Client: The target is an acyltransferase from Carboxylicivirga, possibly just one domain of it: MERRSYAFGELPTASKYKRAIRNLLLVPAWFCPVKKWRAMFHRWRGVKMGKNVEIGYMVILDNRRPELITIGDNAFVTAMSVVLTHDLSQKNMDGTETVGAIEIGEGAFIGMNCTIMPGVKIGKNSIIGSGAVLTRDTEDNSVYAGVPAKRIK

The starting design is a 78-residue minibinder: PDPIAAFFEVFGHAMERLSELLEEKGKKYDDKINDEFVEILDKGMLELLDNIDSEDLDEVVKVIQKKIDKELDDFFNQ

Predicted structure:
């Protein structure tokens, strides 16, 4: 979960062919109407998933380093949410990128149109309210909402 | 071999073998078959992607295709 800054280009990337295949898979991963196939396409892109994970339509699971995302059993990331493992906001100023792995706990429910910032760990059975921007870890069995998201239950 | 072609070759092989078994056994594609096929295909394709940079990719493809065939055969012979 810890974010770390690196010089841009310092971290290794997947091979040319693996990246090409991952890019081809973005369209079926976003739009396939059969939910088990949609989740499967995200796994082929490198996202680590437990059993019975559901990924909604048009979910962005970090196009750059999907292998840094781990989603526990029975978690549900609902439509149009964005899960980020990297931040390039400082690249033009100092040539760096920030990278942080994402962990979505077992049974967690991510509401529609949420943004999960790099390095965040979402606790087991936590609920993230629709439209939230989550910048810090959550506790287990909790509800977070708002921008920035804060615990509300 | 071309790794992109290898990806489609394994995928296409799996689809073709499934189609053959459905016809041979007189079965219709249903939720139970879909669930099992997704598991078998997912395992095979993940193994391929873990080895996509192998110098022996032709052999990797053949091995994975045989594993997919065996798992599908085992499922349909239950």
């Amino acid at each position: 979960m810890e974010r770390r800054s690196y010089a841009f280009g310092e971290l290794p990337t997947a091979s040319k062919y693996k990246r090409a295949i991952r890019n081809l898979l973005l369209v079926p991963a976003w739009f396939c109407p059969v939910k088990k196939w949609r989740a499967m396409f995200h796994r082929w892109r490198g996202v680590k998933m437990g059993k019975n994970v559901e990924i909604g339509y048009m979910v962005i699971l970090d196009n750059r380093r999907p292998e840094l995302i781990t989603i526990g059993d029975n978690a549900f990331v609902t439509a149009m949410s964005v899960v980020l493992t990297h931040d390039l906001s400082q690249k033009n100023m100092d040539g760096t990128e920030t990278v942080g792995a994402i962990e979505i706990g077992e049974g967690a429910f991510i509401g529609m149109n949420c943004t999960i910032m790099p390095g965040v760990k979402i606790g087991k059975n936590s609920i993230i309210g629709s439209g939230a921007v989550l910048t810090r870890d959550t506790e287990d069995n909790s509800v977070y909402a708002g921008v920035p998201a804060k615990r509300i239950k | 071999p071309d790794p992109i072609a290898a990806f489609f070759e394994v995928f296409g092989h799996a689809m073709e073998r499934l189609s053959e078994l459905l016809e041979e056994k007189g079965k219709k594609y249903d939720d139970k078959i879909n669930d099992e096929f997704v598991e078998i295909l997912d395992k095979g394709m993940l193994e391929l992607l873990d080895n996509i940079d192998s110098e022996d990719l032709d052999e990797v493809v053949k091995v994975i295709q045989k594993k997919i065939d065996k798992e599908l055969d085992d499922f349909f012979n239950q």

Where do they meet?

Consultant: On a mostly helical target surface, where I21, W37, M40 and W44 form a hydrophobic patch bordered by S15, Y17, K36 and R43. The binder covers it with its first two helices and a loop. All structures and outcomes here are computed rather than measured, so real binding may differ.

Client: The first candidate is F11->Y/L41->Y. Binder F11, in helix 1, and L41, in helix 2, both rest against target W37 and W44, and L41 also meets target M40. Is this variant expected to be a stronger binder than the start?

Consultant: No, it is predicted to be far weaker. No reliable bound arrangement emerges, so there are no new contacts to interpret. Burying hydroxyl groups against a hydrophobic patch may be costly.

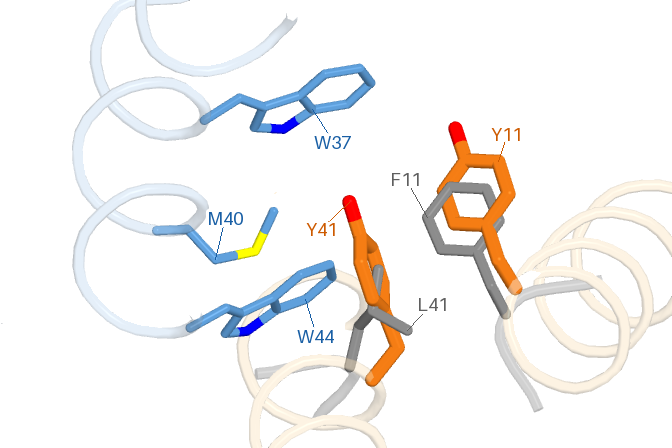
Binder L41->Y/F11->Y, with old side chains in gray, new ones in orange, and target W37, M40 and W44 in blue. In every panel, a dashed line is a polar contact in that particular model; the discussion ignores those that don't recur across predictions.

Client: Binder P3 touches target Y17, while in helix 2, N34 hydrogen-bonds to target W37 and L46 leans on target W44. How does P3->M/N34->F/L46->I alter recognition?

Consultant: Predicted recognition worsens greatly. The binder again cannot be placed with confidence. Phenylalanine cannot keep asparagine's hydrogen bond, which may matter, but any of the three substitutions could be responsible.

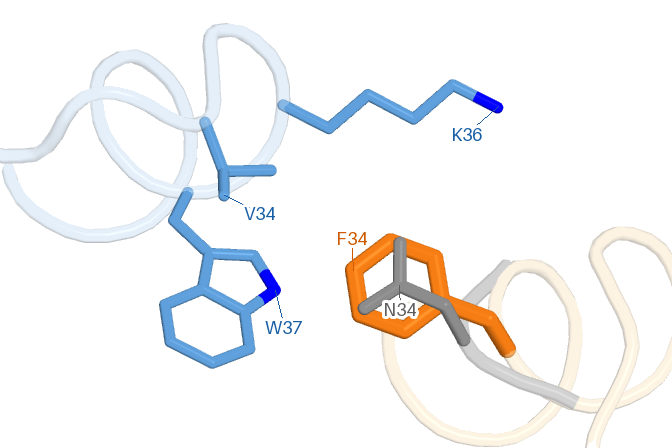
Binder N34->F beside target V34, K36 and W37.

Client: Could F7->V/F37->E/L41->F give a tighter predicted hold? Binder F7, in helix 1, contacts target I21 and W44; F37, in helix 2, meets target W37; and L41 spans target W37, M40 and W44.

Consultant: No, a looser hold is expected. Binder V7 and F41 both lose target W44, while E37 trades packing for a hydrogen bond to target W37. Uncovering target W44 plausibly outweighs gains such as binder I4 reaching target L24.

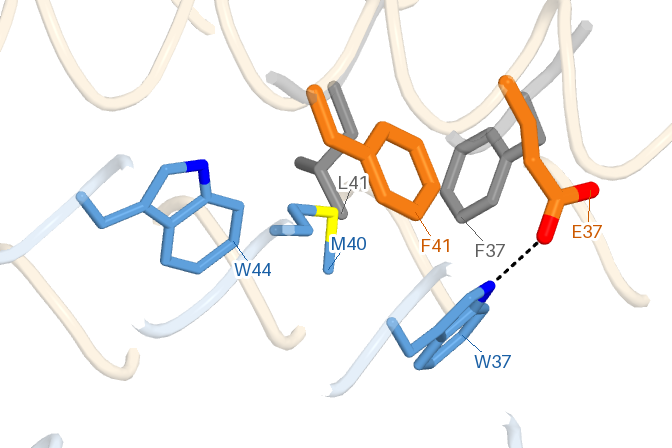
Binder L41->F/F37->E with target W37, M40 and W44.

Client: Choose a label for E23->K/L41->M/D53->E: beneficial, detrimental or neutral. Binder E23, in helix 1, has no lasting contact, L41 sits on the hydrophobic patch, and loop residue D53 hydrogen-bonds to target S15.

Consultant: Beneficial, by prediction, and it becomes the best design so far. Binder M41 packs against target W44 alone, E53 keeps the bond to target S15, K23 finds no partner, and D42 adds packing against target R43. Flexible methionine may fit where aromatic rings do not, though its contribution is not isolated.

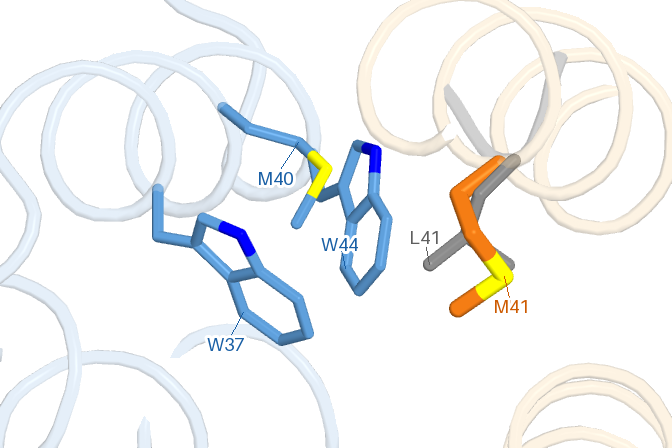
Binder L41->M with target W37, M40 and W44.

Client: On that design, classify the predicted effect of Y29->F/D31->E as affinity-enhancing, affinity-reducing or neutral. Binder loop residue Y29 grazes target W37, and D31, in helix 2, has no steady partner.

Consultant: Affinity-enhancing in the model, so both substitutions carry forward. Binder E31 forms a salt bridge with target K36, probably through its longer reach. F29 still only grazes target W37, and binder F11 and V38 lose that tryptophan. The gain could come from either substitution.

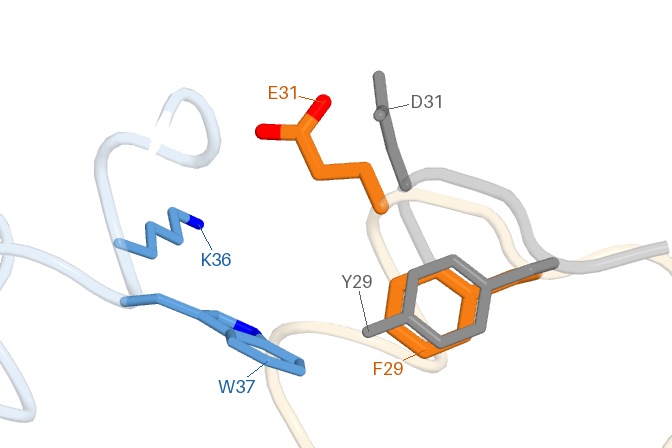
Binder Y29->F/D31->E near target K36 and W37.

Client: In binder helix 1, F8 lies against target L24 and F11 against target W44. Is F8->Y/F11->L a help, a hindrance or neither?

Consultant: A large predicted hindrance. Both new residues keep those partners, and binder E53 gains target Y17, so the contacts do not explain it. An added hydroxyl or a lost ring might impair the fit.

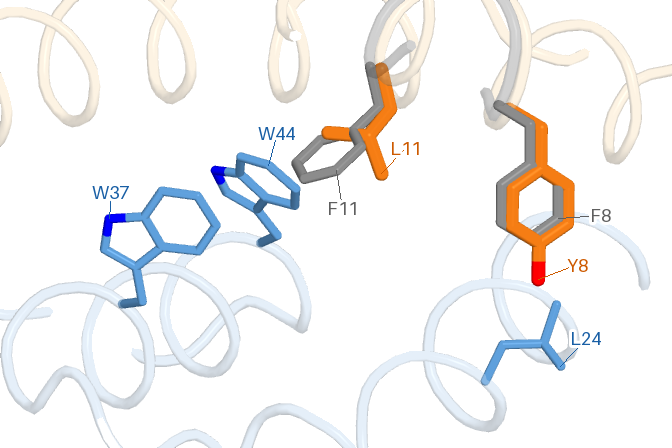
Binder F11->L/F8->Y with target L24, W37 and W44.

Client: Is F8->Y/F37->L expected to be a stronger binder than the best design so far? It replaces the rings resting on target L24 and W37, respectively.

Consultant: No, it is computed to be much weaker. Both contacts persist, leaving the cause unclear. F8->Y is shared with the previous candidate, which casts suspicion on a hydroxyl beside target L24 without proving it harmful.

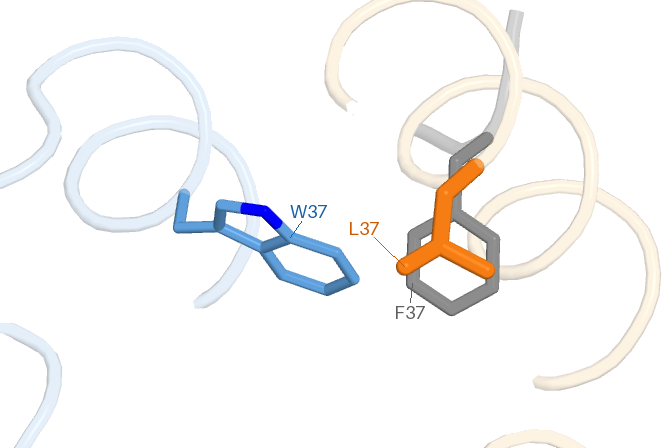
Binder F37->L beside target W37.

Client: In binder helix 2, L46 contacts target W44, and L49 contacts target I21 and W44. What does L46->I/L49->Q do to recognition?

Consultant: Modelled recognition worsens sharply. Binder I46 loses steady contact, and Q49 exchanges its packing for a hydrogen bond to the backbone of target W44. That polar bond probably cannot repay the lost hydrophobic burial.

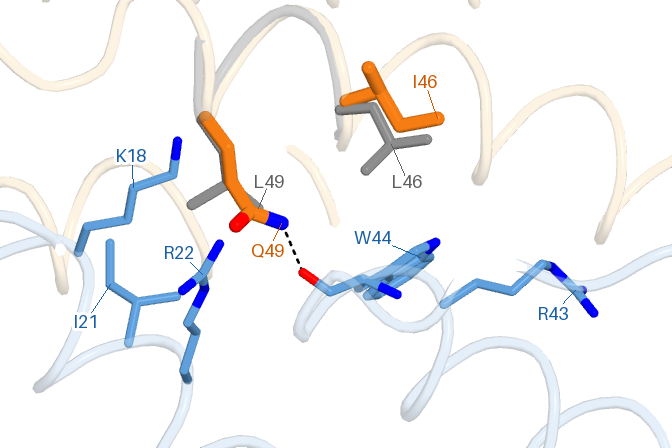
Binder L49->Q/L46->I with target K18, I21, R22, R43 and W44.

Client: Could D2->H/M15->L tighten the modelled hold? Binder D2, in the opening loop, has no stable contact, while M15, in helix 1, rests on target W37.

Consultant: Yes, a tighter hold is predicted, making this the best design so far. Binder H2 settles against target Y17, while L15 only brushes target W37. Binder F11 also gains target F41, and D50 forms a salt bridge with target K18. The broader interface may explain the gain, with neither substitution separately credited.

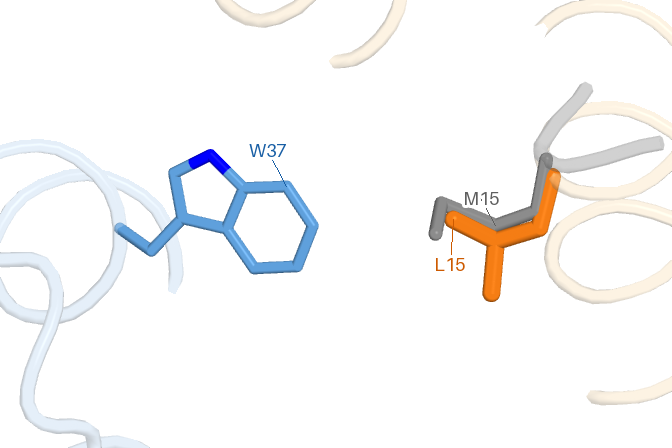
Binder M15->L beside target W37.

Client: Binder F11 now contacts target F41 and W44; V38, in helix 2, meets target M40; and loop residue I52 touches target K18 and I21. Which label fits F11->H/V38->A/I52->L: beneficial, detrimental or neutral?

Consultant: Strongly detrimental, as modelled. Binder A38 touches target K36, W37 and M40, and L52 keeps its partners, but H11 has no steady contact. Binder F7 loses target W44, and the salt bridges from E31 and D35 to target K36 give way to one from E39. Polar histidine may unsettle the hydrophobic centre.

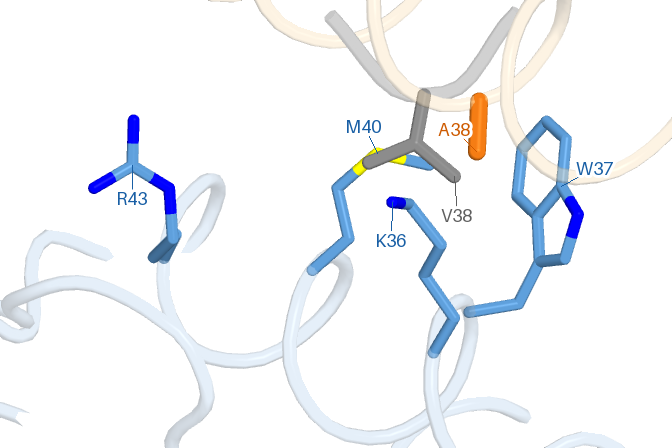
Binder V38->A with target K36, W37, M40 and R43.

Client: How would you classify the expected effect of D42->E/D50->E on affinity? In binder helix 2, D42 pairs with target R43 and hydrogen-bonds to target W44, while D50 pairs with target K18.

Consultant: It is predicted to be strongly affinity-reducing. Binder E50 keeps its salt bridge, but E42 merely lies against target R43, with both polar links gone. The charge is unchanged, so the extra length probably misplaces the carboxylate.

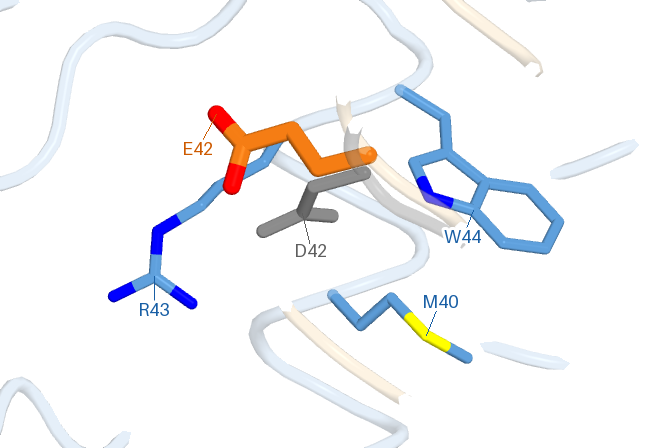
Binder D42->E with target M40, R43 and W44.

Client: What is your verdict on L15->P/L49->M: help, hindrance or neither? Binder L15 skims target W37, and L49 sits against target I21 and W44.

Consultant: A major hindrance is expected. Binder P15 makes no lasting contact, and M49 keeps target I21 but loses W44. Despite some new packing elsewhere, binder F11, E31 and N34 lose their links to target F41, K36 and W37, respectively. Proline may distort helix 1 and shift the interface.

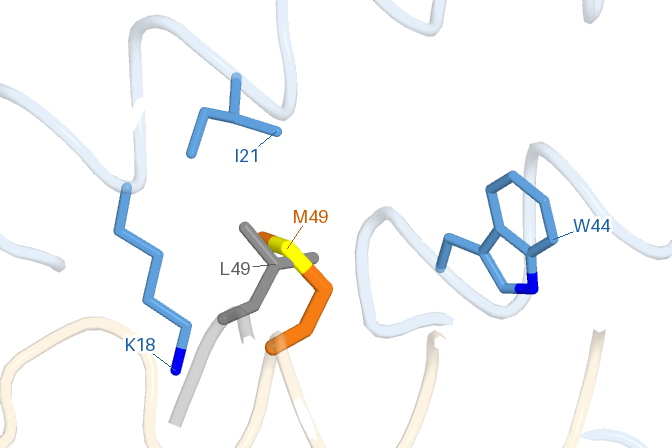
Binder L49->M with target K18, I21 and W44.

Client: Is N34->L/D42->N/I52->L predicted to bind more strongly than the best design so far? Binder N34 hydrogen-bonds to target W37, D42 engages target R43 and W44, and I52 contacts target K18 and I21.

Consultant: No, predicted binding is far weaker. Binder L34 touches target W37 without a hydrogen bond. N42 still bonds to target W44 but only packs against R43, and L52 adds target Y17. Extra packing seems a poor replacement for the lost hydrogen bond and salt bridge.

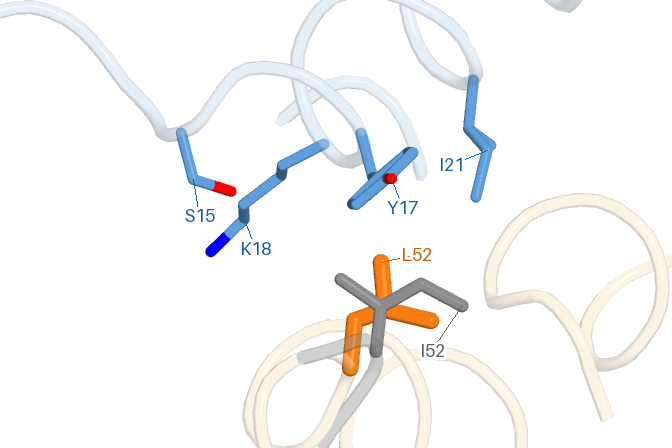
Binder I52->L with target S15, Y17, K18 and I21.

Client: How does D42->N/D50->E change recognition? These binder aspartates form salt bridges with target R43 and K18, respectively.

Consultant: Recognition worsens in the prediction. Binder E50 retains its bridge, while N42 loses the charge pairing but keeps the hydrogen bond to target W44. The loss is milder than with D42->E/D50->E, which differs only at position 42, suggesting that this hydrogen bond has value.

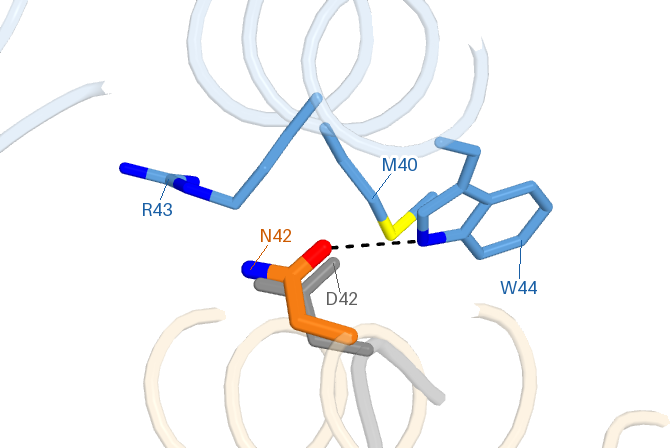
Binder D42->N with target M40, R43 and W44.

Client: Might E31->T/I52->L give a tighter predicted hold? Binder E31 pairs with target K36, and I52 rests on target K18 and I21.

Consultant: No, the modelled hold stays similar, and neither substitution is kept. Binder T31 hardly reaches target K36, while L52 adds target Y17. Either the effects cancel or both are small. This hints that the large losses in earlier candidates containing I52->L come from their other substitutions.

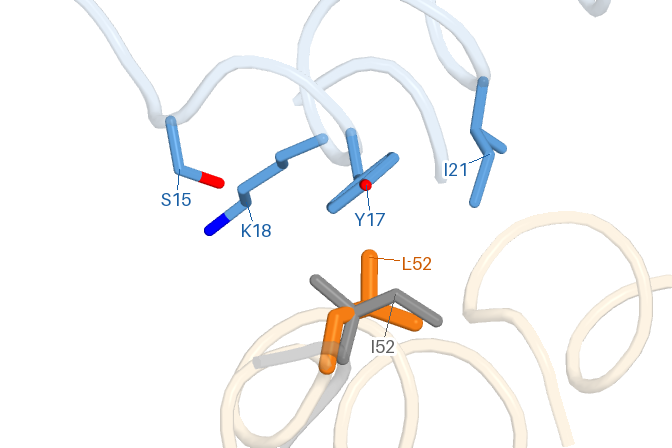
Binder I52->L beside target S15, Y17, K18 and I21.

Client: Binder F37 lies on target W37, while E53 hydrogen-bonds to target S15 and packs against target S15 and Y17. Is F37->L/E53->Q beneficial, detrimental or neutral?

Consultant: Detrimental, according to the prediction. Binder L37 only brushes target W37, Q53 retains just its packing with target S15, and F11 loses target F41. The smaller side chain at 37 and the missing hydrogen bond at 53 may both contribute.

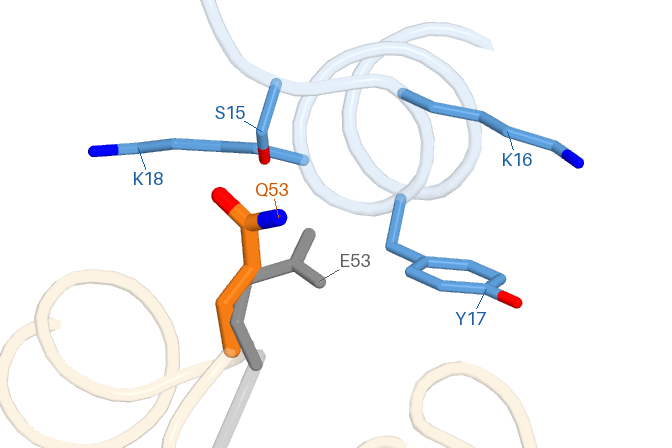
Binder E53->Q with target S15, K16, Y17 and K18.

Client: Classify L46->A/E53->K by its predicted effect on affinity. Binder L46 now lightly touches target R43 and W44, and E53 engages target S15 and Y17.

Consultant: Affinity-reducing, as computed. Binder A46 has no stable contact, and K53 scarcely meets target S15. Binder H2 loses target Y17 and D50 loses target K18, although F7 gains target L24. A positive charge may be unwelcome near the target's lysines, but the trimmed leucine could also matter.

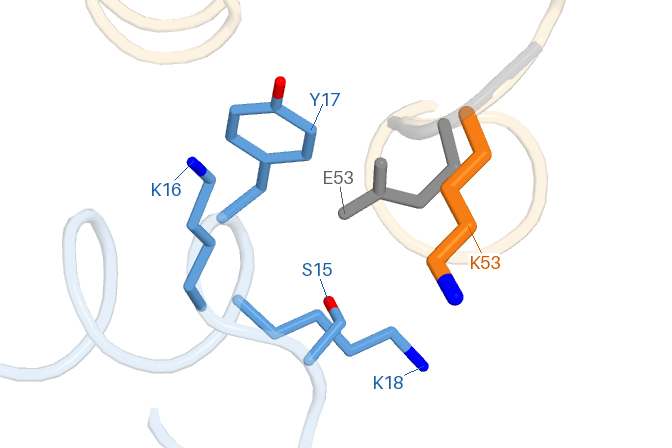
Binder E53->K with target S15, K16, Y17 and K18.

Client: Which design is best overall?

Consultant: The one combining D2->H/M15->L/E23->K/Y29->F/D31->E/L41->M/D53->E: PHPIAAFFEVFGHALERLSELLKEKGKKFDEKINDEFVEIMDKGMLELLDNIESEDLDEVVKVIQKKIDKELDDFFNQ

It is predicted to bind far better than the start, with a confidently modelled interface.

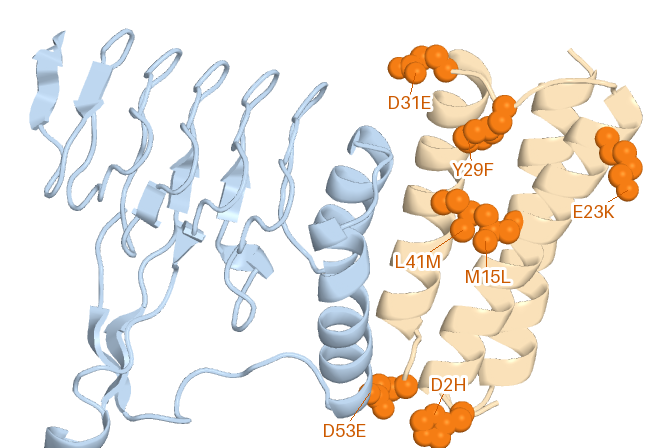
The whole final complex, with the target pale blue, the binder pale orange and side chains that differ from the start as orange spheres.

Client: What does this target want from a binder?

Consultant: The predictions favor a hydrophobic centre with well-placed polar groups around it. Binder phenylalanines 7, 8 and 11 together cover target I21, L24, L25, F41 and W44, while F37 and V38 meet target W37 and M40, respectively. Nonaromatic binder M41, M45 and L49 surround target W44, I52 lies on target K18 and I21, and H2 and P3 meet target Y17.

At the rim, they favor a short acid at binder position 42 for target R43 and W44, asparagine at 34 for target W37, and glutamate at 53 for target S15. Acids at 31 and 35 pair with target K36, and one at 50 with target K18, though the acid at 31 appears replaceable.

They disfavor candidates that put polar groups in the hydrophobic centre, replace its phenylalanines, add a ring at binder position 41 or proline in helix 1, lengthen or neutralise D42, or remove the negative charge at 53. Because the substitutions come in groups, most of these single-position preferences remain inferences.